Side Chains at the Interface of a Minibinder and Adenosylmethionine Decarboxylase

The target is adenosylmethionine decarboxylase from Vibrionaceae, or possibly one domain of it: MDSRGYHYLIDIKTESPHLNNEKALKDNFNDILNESEFNVVGFLDKKFEGGGGGVTGVFLLSESHLSYHTYPENNYISIDLYTCGKEPKNEDLNKIKIAFSPIEKINISRVERGINGTETKTS

The starting design is an 86-residue minibinder: GKELDAKLENYDRQIKAARKALKILDKAEENAEKSLENYGSEIRGTKYALEDSESGNYSDDIKIYKKIEKELLEKRKKVEEEKKKQ

Co-folded model of the target and the binder:
């Protein structure tokens, strides 16, 4: 059994009004995760007083984790979803987009992790 | 209280976003149909029918956003009912 994992790196520039709102961030991600195939085991967050009140949150999942960092002054959130085996479905990603609408710009990168997943393409 | 009001406002914002996405997808599907009709009548080999990444199946995206809207409406209804019990 390979130690495969997938790292989804999601960067969003957004006009969402909730980037400094710990509870709204937690509730939105908690809804998305509970409606997905991922299982939430725990959660921790921290709101920082400097700047625009940026929030860092981390969900511990039974097989993985999801974390986020917000930068309200930059209208920006970074989201890391690291999974062992399972990957988010399109529905899960679309729910993230809806939660952070209106979106100005979004980038999603997928990186394979593990011994068999870290392949550099050689020509 | 105010907690439940904030949840309702958040669901309303997301429902509006889902509905806006559905309007955009419905319009894009209509425009794609018109483009395919024009492309089909122009046999002259114009190869502008580039496949949009998701445009080849707008109906799948529409189904997803309709499901999302329905789920948001259901969650909003539960919060409204909870608020009325206070």
């Amino acid at each position: 059994m390979d130690s495969r994992g997938y790292h989804y790196l999601i960067d969003i520039k957004t006009e969402s009004p909730h980037l400094n709102n710990e509870k709204a961030l937690k509730d939105n991600f908690n809804d998305i995760l509970n409606e997905s195939e991922f299982n939430v085991v725990g959660f921790l967050d921290k709101k920082f007083e400097g700047g625009g009140g940026g929030v860092t949150g981390v969900f511990l999942l039974s097989e993985s984790h999801l974390s986020y960092h917000t930068y309200p002054e930059n209208n920006y959130i970074s989201i890391d979803l690291y999974t062992c085996g399972k990957e988010p479905k399109n529905e899960d990603l679309n729910k993230i987009k809806i939660a952070f609408s209106p979106i100005e710009k979004i980038n999603i990168s997928r990186v394979e992790r593990g011994i068999n997943g870290t392949e550099t393409k050689t020509s | 209280g105010k907690e439940l009001d904030a949840k309702l406002e958040n669901y309303d914002r997301q429902i509006k976003a889902a509905r806006k996405a559905l309007k955009i997808l419905d319009k894009a599907e209509e425009n794609a149909e018109k483009s395919l009709e024009n492309y089909g009548s122009e046999i002259r080999g114009t190869k502008y029918a580039l496949e949009d990444s998701e445009s080849g199946n707008y109906s799948d995206d529409i189904k997803i956003y309709k499901k999302i809207e329905k789920e948001l409406l259901e969650k909003r209804k539960k919060v409204e009912e909870e608020k009325k019990k206070q």

The binder's first helix lies against target P17, H18, K23, N28, D31, I98, A99 and S101. Its second helix meets target D31, E35, E91, N94, K95 and I98, so the site mixes a small hydrophobic patch with many polar and charged groups. All structures and binding effects here are computed, not measured. Each candidate is made from the best design so far, the incumbent, and compared with it. Swaps always name binder residues.

What do I43V and T46D do, at two loop positions with no lasting hold on the target?

Prediction: The candidate scores about level with the starting design, which stays the incumbent. Neither new side chain engages the target.

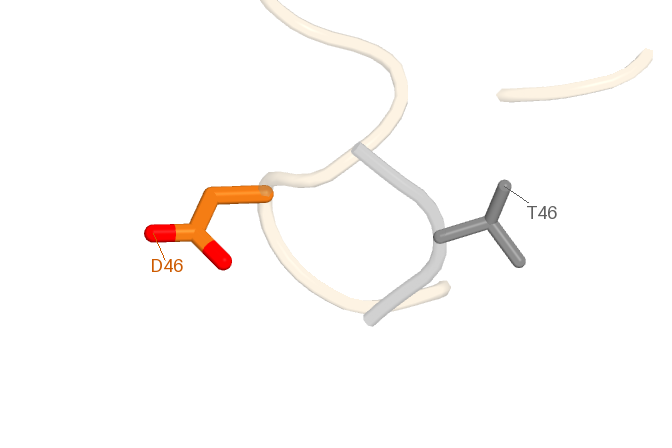
T46D, with the old binder overlaid on the new pose; close-ups show old side chains in gray, new ones in orange and target residues, when near enough, in blue. Here and below, any dashes link polar atoms that lie close in one sampled model; the description keeps to bonds found in a majority of the models.

Binder Q14, in the first helix, hydrogen-bonds to target N28 and rests against target I98 and A99. What if Q14K is combined with the loop swap T46D?

Prediction: Predicted affinity is lower. Lysine keeps the glutamine's contacts, and binder I68 gains contact with target E91 and I98. Binder N10, however, loses its hydrogen bond to target H18, which may contribute to the drop.

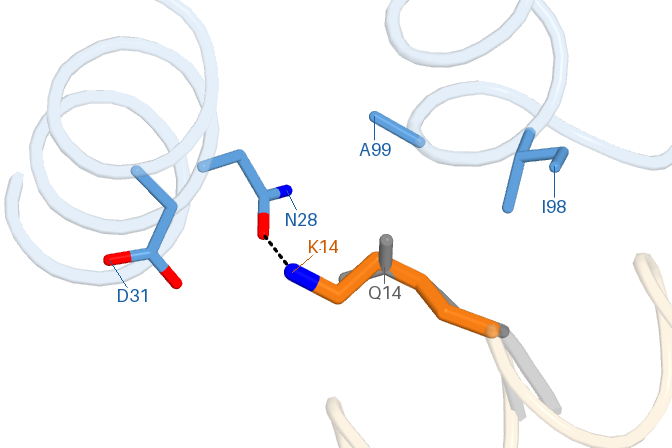
Q14K beside target N28, D31, I98 and A99.

And Q14K alone, replacing that same partner of target N28, I98 and A99?

Prediction: The candidate scores far below the incumbent, and its placement on the target is uncertain. In this background, lysine appears a poor substitute for the neutral amide.

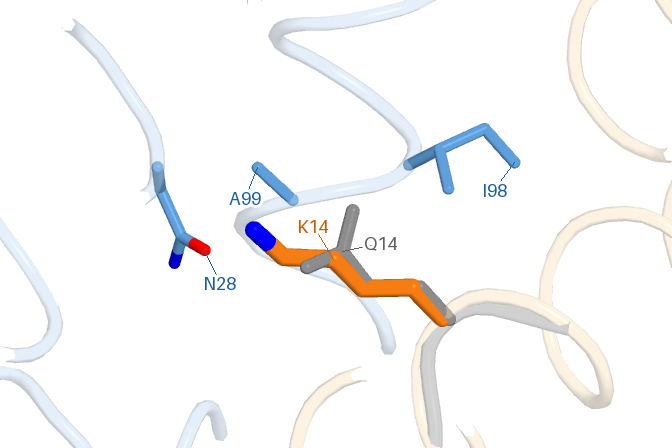
Q14K overlaid on the earlier pose, with target N28, I98 and A99.

In the second helix, I64 touches target E91, I68 meets target N94 and K95, and E71 forms a salt bridge with target K95. How do I64V, I68V and E71D fare together with A18K, at a first-helix alanine that grazes target I98?

Prediction: This is expected to be a much weaker binder, and no reliable complex emerges. Shortening three interface side chains may leave their partners out of reach, though the new lysine could also be responsible.

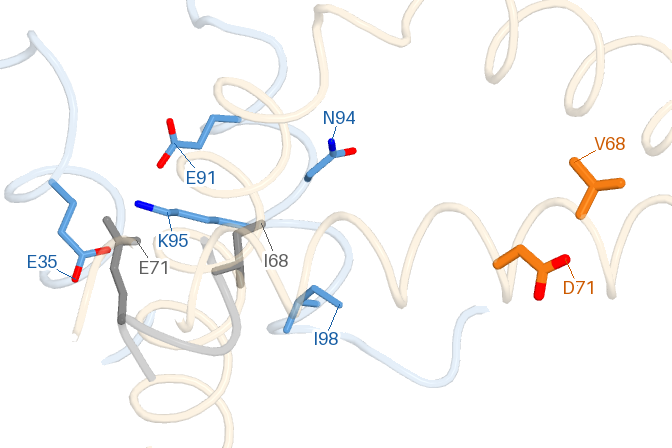
E71D and I68V overlaid on the earlier pose, with target E35, E91, N94, K95 and I98.

What about A32G, at a loop alanine with no regular target partner?

Prediction: The swap is predicted to boost binding, and the candidate becomes the incumbent. Glycine makes no lasting contact either, but binder A49 now rests against target K97. Extra backbone freedom may help the loop settle onto the target.

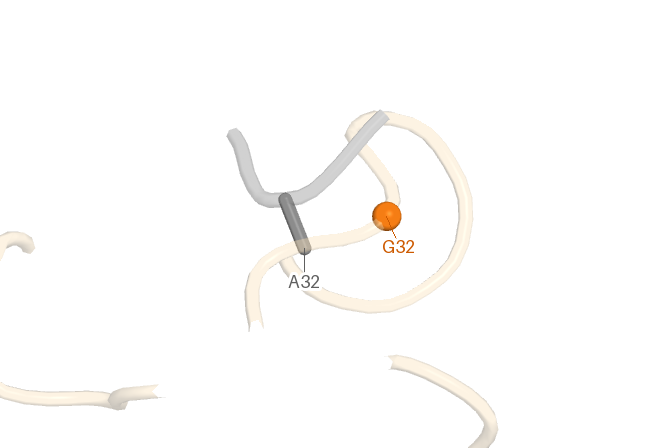
A32G, with no target residue near enough to draw.

Binder A49 also hydrogen-bonds through its backbone to target K97, which binder E51 brushes. What follows from A49P and E51S, plus A18I near target I98 and I64E against target E91?

Prediction: The candidate underperforms in silico. Binder I18 reaches target I98, P49 shifts to target I103 and I106, and E64 hydrogen-bonds to target N94. The bond to target K97 is gone, however, and binder Y65 and I68 each lose some packing, which may outweigh the gains.

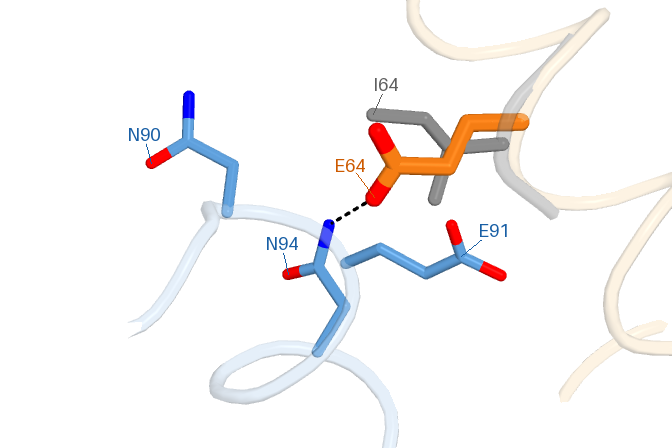
I64E among target N90, E91 and N94.

Suppose Q14Y puts an aromatic ring where glutamine meets target N28, I98 and A99. What then?

Prediction: Predicted affinity is far lower, with no dependable binding arrangement. The rigid ring is plausibly too bulky for a space that suits a slender, flexible chain.

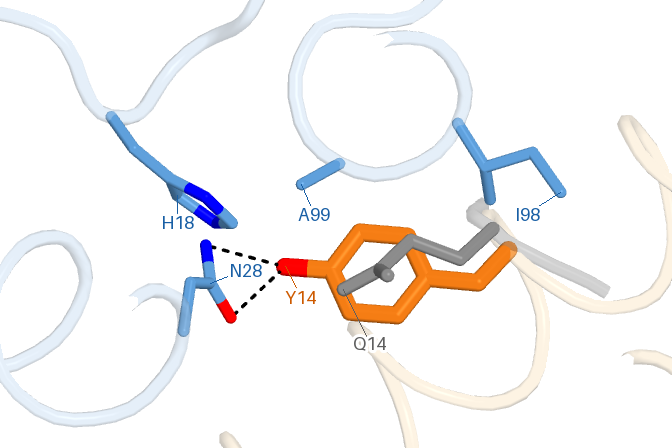
Q14Y with target H18, N28, I98 and A99.

Binder K67, in the second helix, lies against target E91 and forms a salt bridge with it. What does K67R do?

Prediction: Predicted affinity is essentially unchanged, and the incumbent stays. Arginine keeps both interactions, and binder I68 adds contact with target E91. Either positive side chain seems to serve.

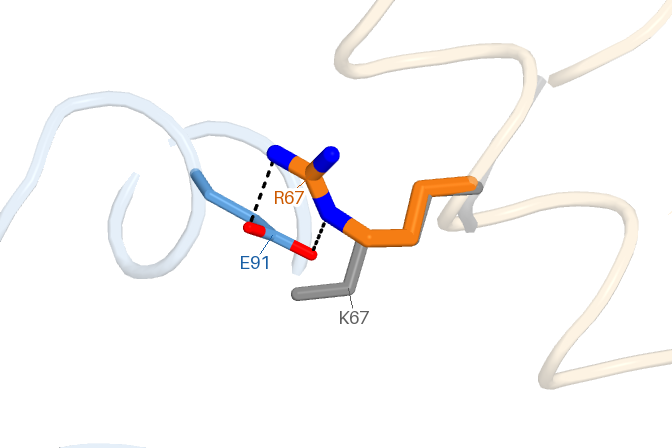
K67R next to target E91.

In the loop, binder R44 forms a salt bridge with target E15. How does R44L fare alongside A18Q, at the alanine skimming target I98?

Prediction: The pair is predicted to diminish binding sharply. Binder Q18 settles against target I98, but L44 loses the salt bridge and only brushes target I103 and E104. Either the lost charge pair or added bulk at position 18 could be the cause.

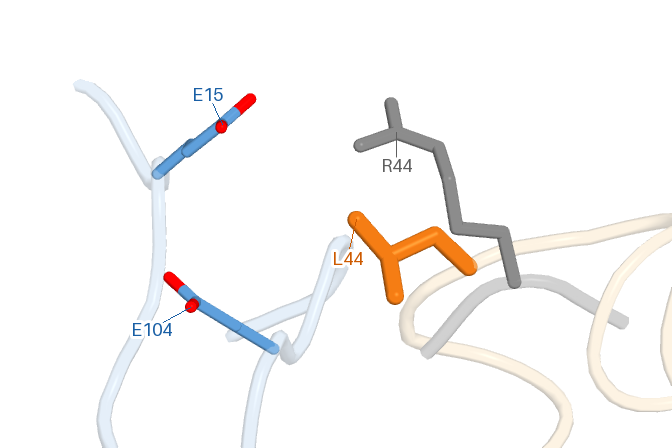
R44L with target E15 and E104.

Binder Y11, in the first helix, hydrogen-bonds to target D31, while I64 leans on target E91. Where do Y11K and I64H lead?

Prediction: The candidate scores far below the incumbent and cannot be placed with confidence. Lysine could in principle pair with aspartate, but it may not reproduce tyrosine's geometry. The histidine's share cannot be separated out.

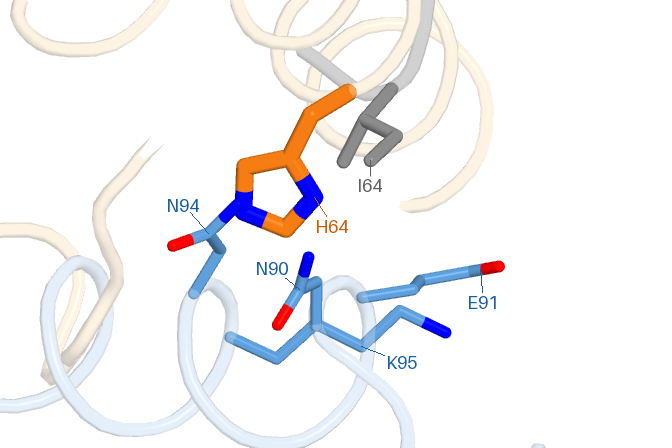
I64H overlaid on the earlier pose, with target N90, E91, N94 and K95.

What happens with A18Y and A49Y, replacing the alanines that graze target I98 and hold target K97, respectively?

Prediction: A much weaker binder is expected, with no trustworthy model of the complex. Large rings in place of methyl groups may hold the surfaces apart at either position or both.

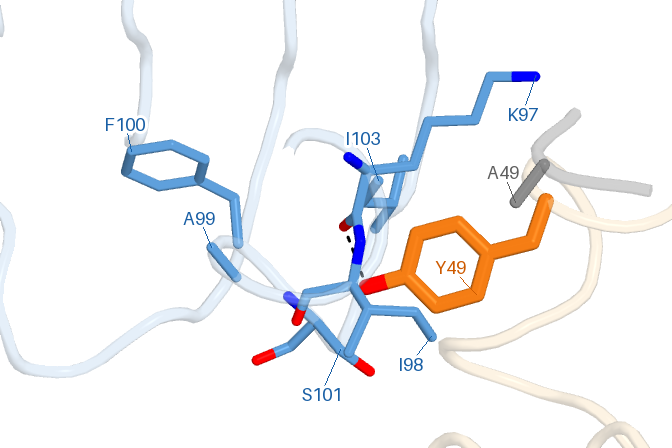
A49Y with target K97, I98, A99, F100, S101 and I103.

Binder R13, in the first helix, touches target P17 and hydrogen-bonds to the backbone of target A99 and S101. Its neighbor Q14 bonds to target N28. What do R13F and Q14M bring?

Prediction: Predicted affinity is much lower. Binder F13 lies against target P17, H18 and S101, and M14 against target N28, I98 and A99, but both positions lose their hydrogen bonds. Nonpolar contact apparently does not make up for them.

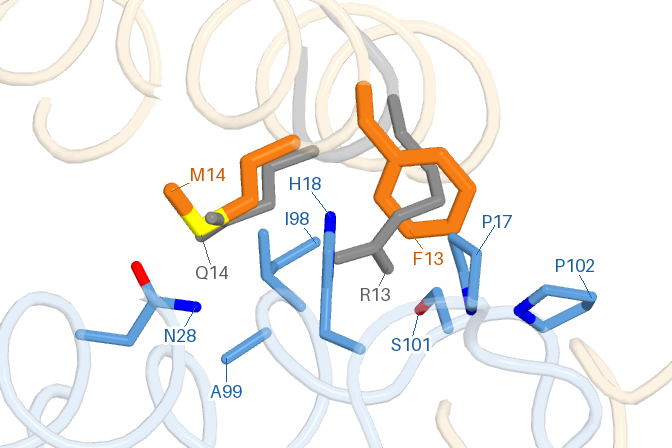
R13F and Q14M with target P17, H18, N28, I98, A99, S101 and P102.

Binder E9 has no steady partner, Q14 bonds to target N28, A17 skims target I98 and S101, and R44 pairs with target E15. How do E9M, Q14I, A17M and R44Y fare?

Prediction: The candidate underperforms heavily in silico. Binder M17 makes fuller contact with target I98 and S101, and I14 still touches target I98 and A99. But the bond from position 14 to target N28 disappears, and Y44 offers target E15 a hydrogen bond in place of a salt bridge. These polar losses may explain the result.

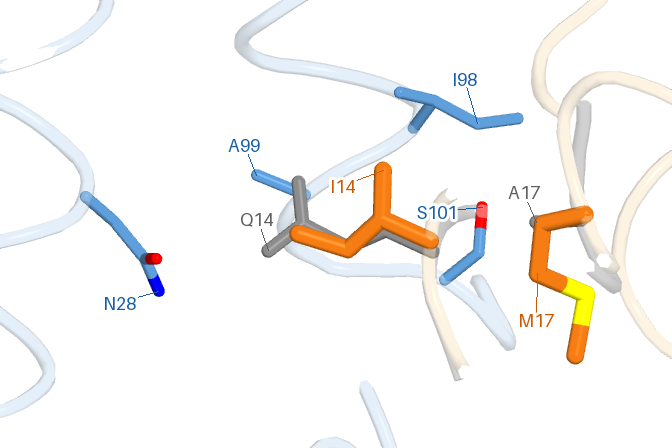
Q14I and A17M with target N28, I98, A99 and S101.

Take Q14K, facing target N28, I98 and A99, with the loop swaps E37K, I43V and T46D. Of those loop residues, only T46 even grazes the target, at I103. What results?

Prediction: The candidate scores above the incumbent and replaces it, carrying all four swaps forward. Binder K14 keeps the glutamine's contacts and adds a salt bridge to target D31. Binder R13, Y48 and K75 gain contact with target H18, S101 and D31, respectively. Since Q14K alone is strongly unfavorable in the starting design, its effect probably depends on the loop swaps, the inherited A32G, or both.

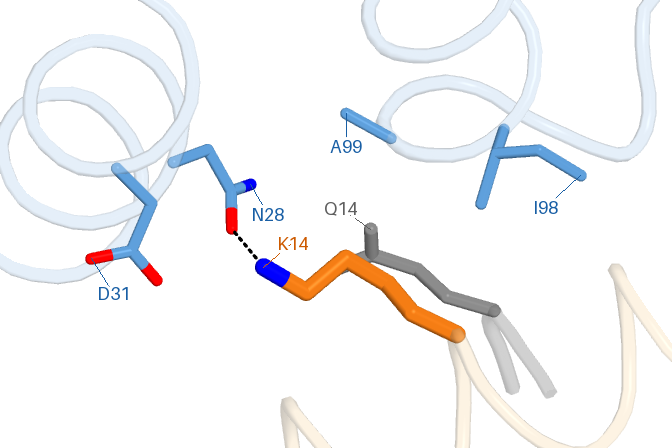
Q14K with target N28, D31, I98 and A99.

Binder K7 sits near the like charge of target K23, and Y48 touches target S101. Binder I64 and Y65 together cover target E91, N94 and I98. What comes of K7N, Y48K, I64H and Y65L?

Prediction: These swaps are predicted to diminish binding greatly, leaving the binder's position unresolved. Any relief of charge repulsion seems outweighed by replacing three packing residues.

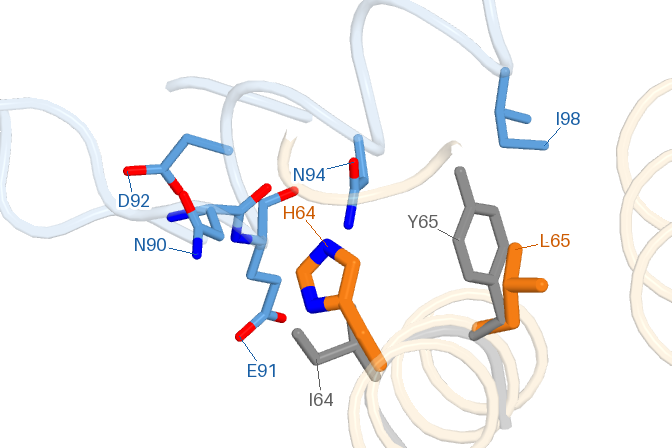
I64H and Y65L overlaid on the earlier pose, with target N90, E91, D92, N94 and I98.

Binder N10, in the first helix, hydrogen-bonds to target H18 and N28. What does N10H do by itself?

Prediction: It scores far below the incumbent. Histidine touches target H18 and A24 but makes neither hydrogen bond, and binder R13 loses its contact with target H18 and its bond to the backbone of target A99. The ring probably cannot match the small amide's geometry and disturbs a neighbor too.

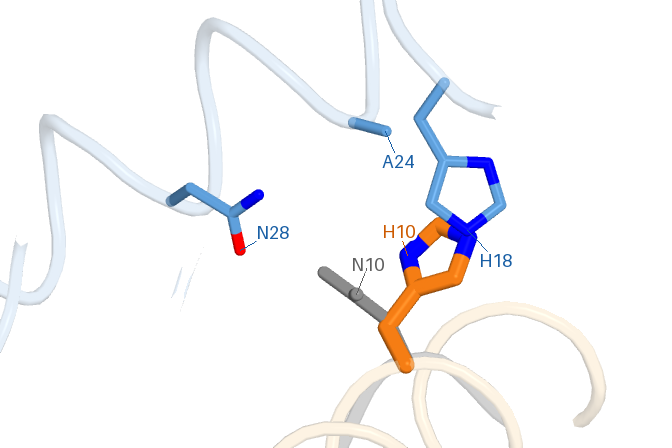
N10H among target H18, A24 and N28.

Neither K20 in the binder's first helix nor S55 in its loop keeps contact with the target. What do K20E and S55N change?

Prediction: The candidate outperforms the incumbent in silico and takes its place. The new residues have no steady target partners either, so the contacts do not explain the gain.

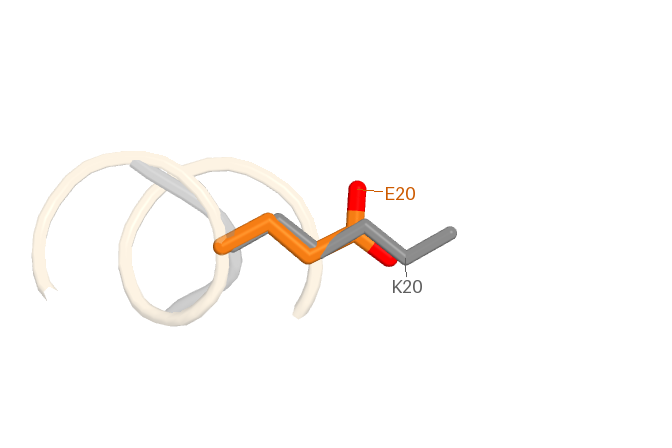
K20E, with no target residue close enough to show.

Binder E3 pairs with target K23, K14 bonds to target N28, and K47 lies on target P102. Binder E71 pairs with target K95 while sitting near the acidic target residues E35 and E91. How do E3I, K14Q, K47S and E71I compare?

Prediction: A weaker binder is expected. Both isoleucines forfeit salt bridges, and S47 keeps a backbone bond to target I103 but leaves target P102. Binder Q14 makes the same contacts as K14, whose bridge to target D31 is already absent in the incumbent, so the other swaps are the likelier cause.

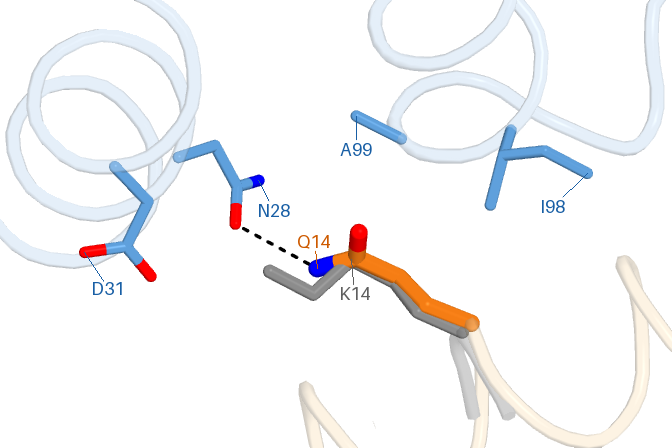
K14Q with target N28, D31, I98 and A99.

What about A18M and A49L, where one alanine lightly meets target I98 and the other holds target K97?

Prediction: Predicted affinity is far lower. Both new side chains reach target I98, and L49 still touches target K97. However, binder A17 loses target I98, and binder K47 loses target P102 and its backbone bond to target I103. The added bulk seems to displace neighboring contacts.

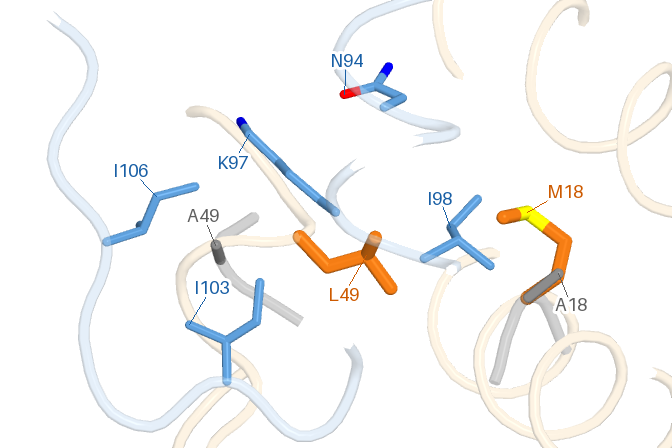
A49L and A18M with target N94, K97, I98, I103 and I106.

The best design overall carries Q14K, K20E, A32G, E37K, I43V, T46D and S55N, has a confidently modelled interface, and is predicted to bind far more strongly than the start: GKELDAKLENYDRKIKAAREALKILDKAEENGEKSLKNYGSEVRGDKYALEDSENGNYSDDIKIYKKIEKELLEKRKKVEEEKKKQ

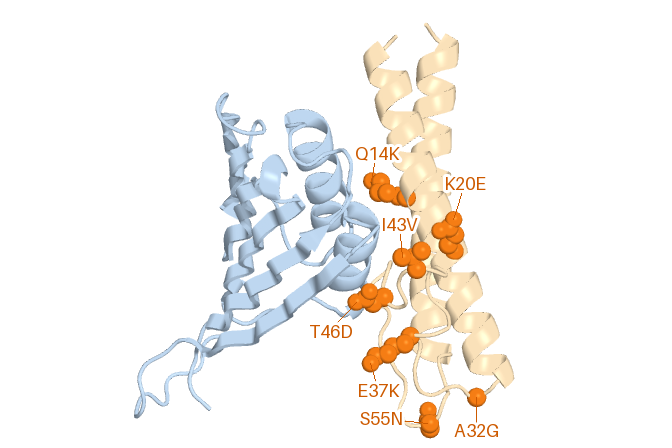
The whole final complex, with the target pale blue, the binder pale orange and side chains that differ from the start as orange spheres.

What, then, does this target want? On the binder's first helix, the predictions favor well-placed hydrogen bonds: asparagine at 10 for target N28, tyrosine at 11 for target D31, and arginine at 13 for the backbone of target A99 and S101. Position 14 suits a flexible polar chain that bonds to target N28 while lying across target I98 and A99. Glutamine does this, and lysine is favored only in some backgrounds.

On the second helix, the predictions favor keeping the large, mostly hydrophobic I64, Y65 and I68 against target E91, N94, K95 and I98. Complementary charges complete the interface: a positive residue at 67 for target E91, lysine at 75 for target E35, and glutamates at 71 and, on the first helix, 3 for target K95 and K23. In the loop, they favor glycine at 32 and a close fit of binder residues 47 to 49 along target K97 and S101 to I103.

The predictions disfavor histidine at 10, aromatic or nonpolar residues at 14, anything larger than alanine at 18 or 49, shortened second-helix side chains, and trading polar bonds for extra packing. Many of these lessons come from grouped swaps, so they are firmer for the combinations than for any single position.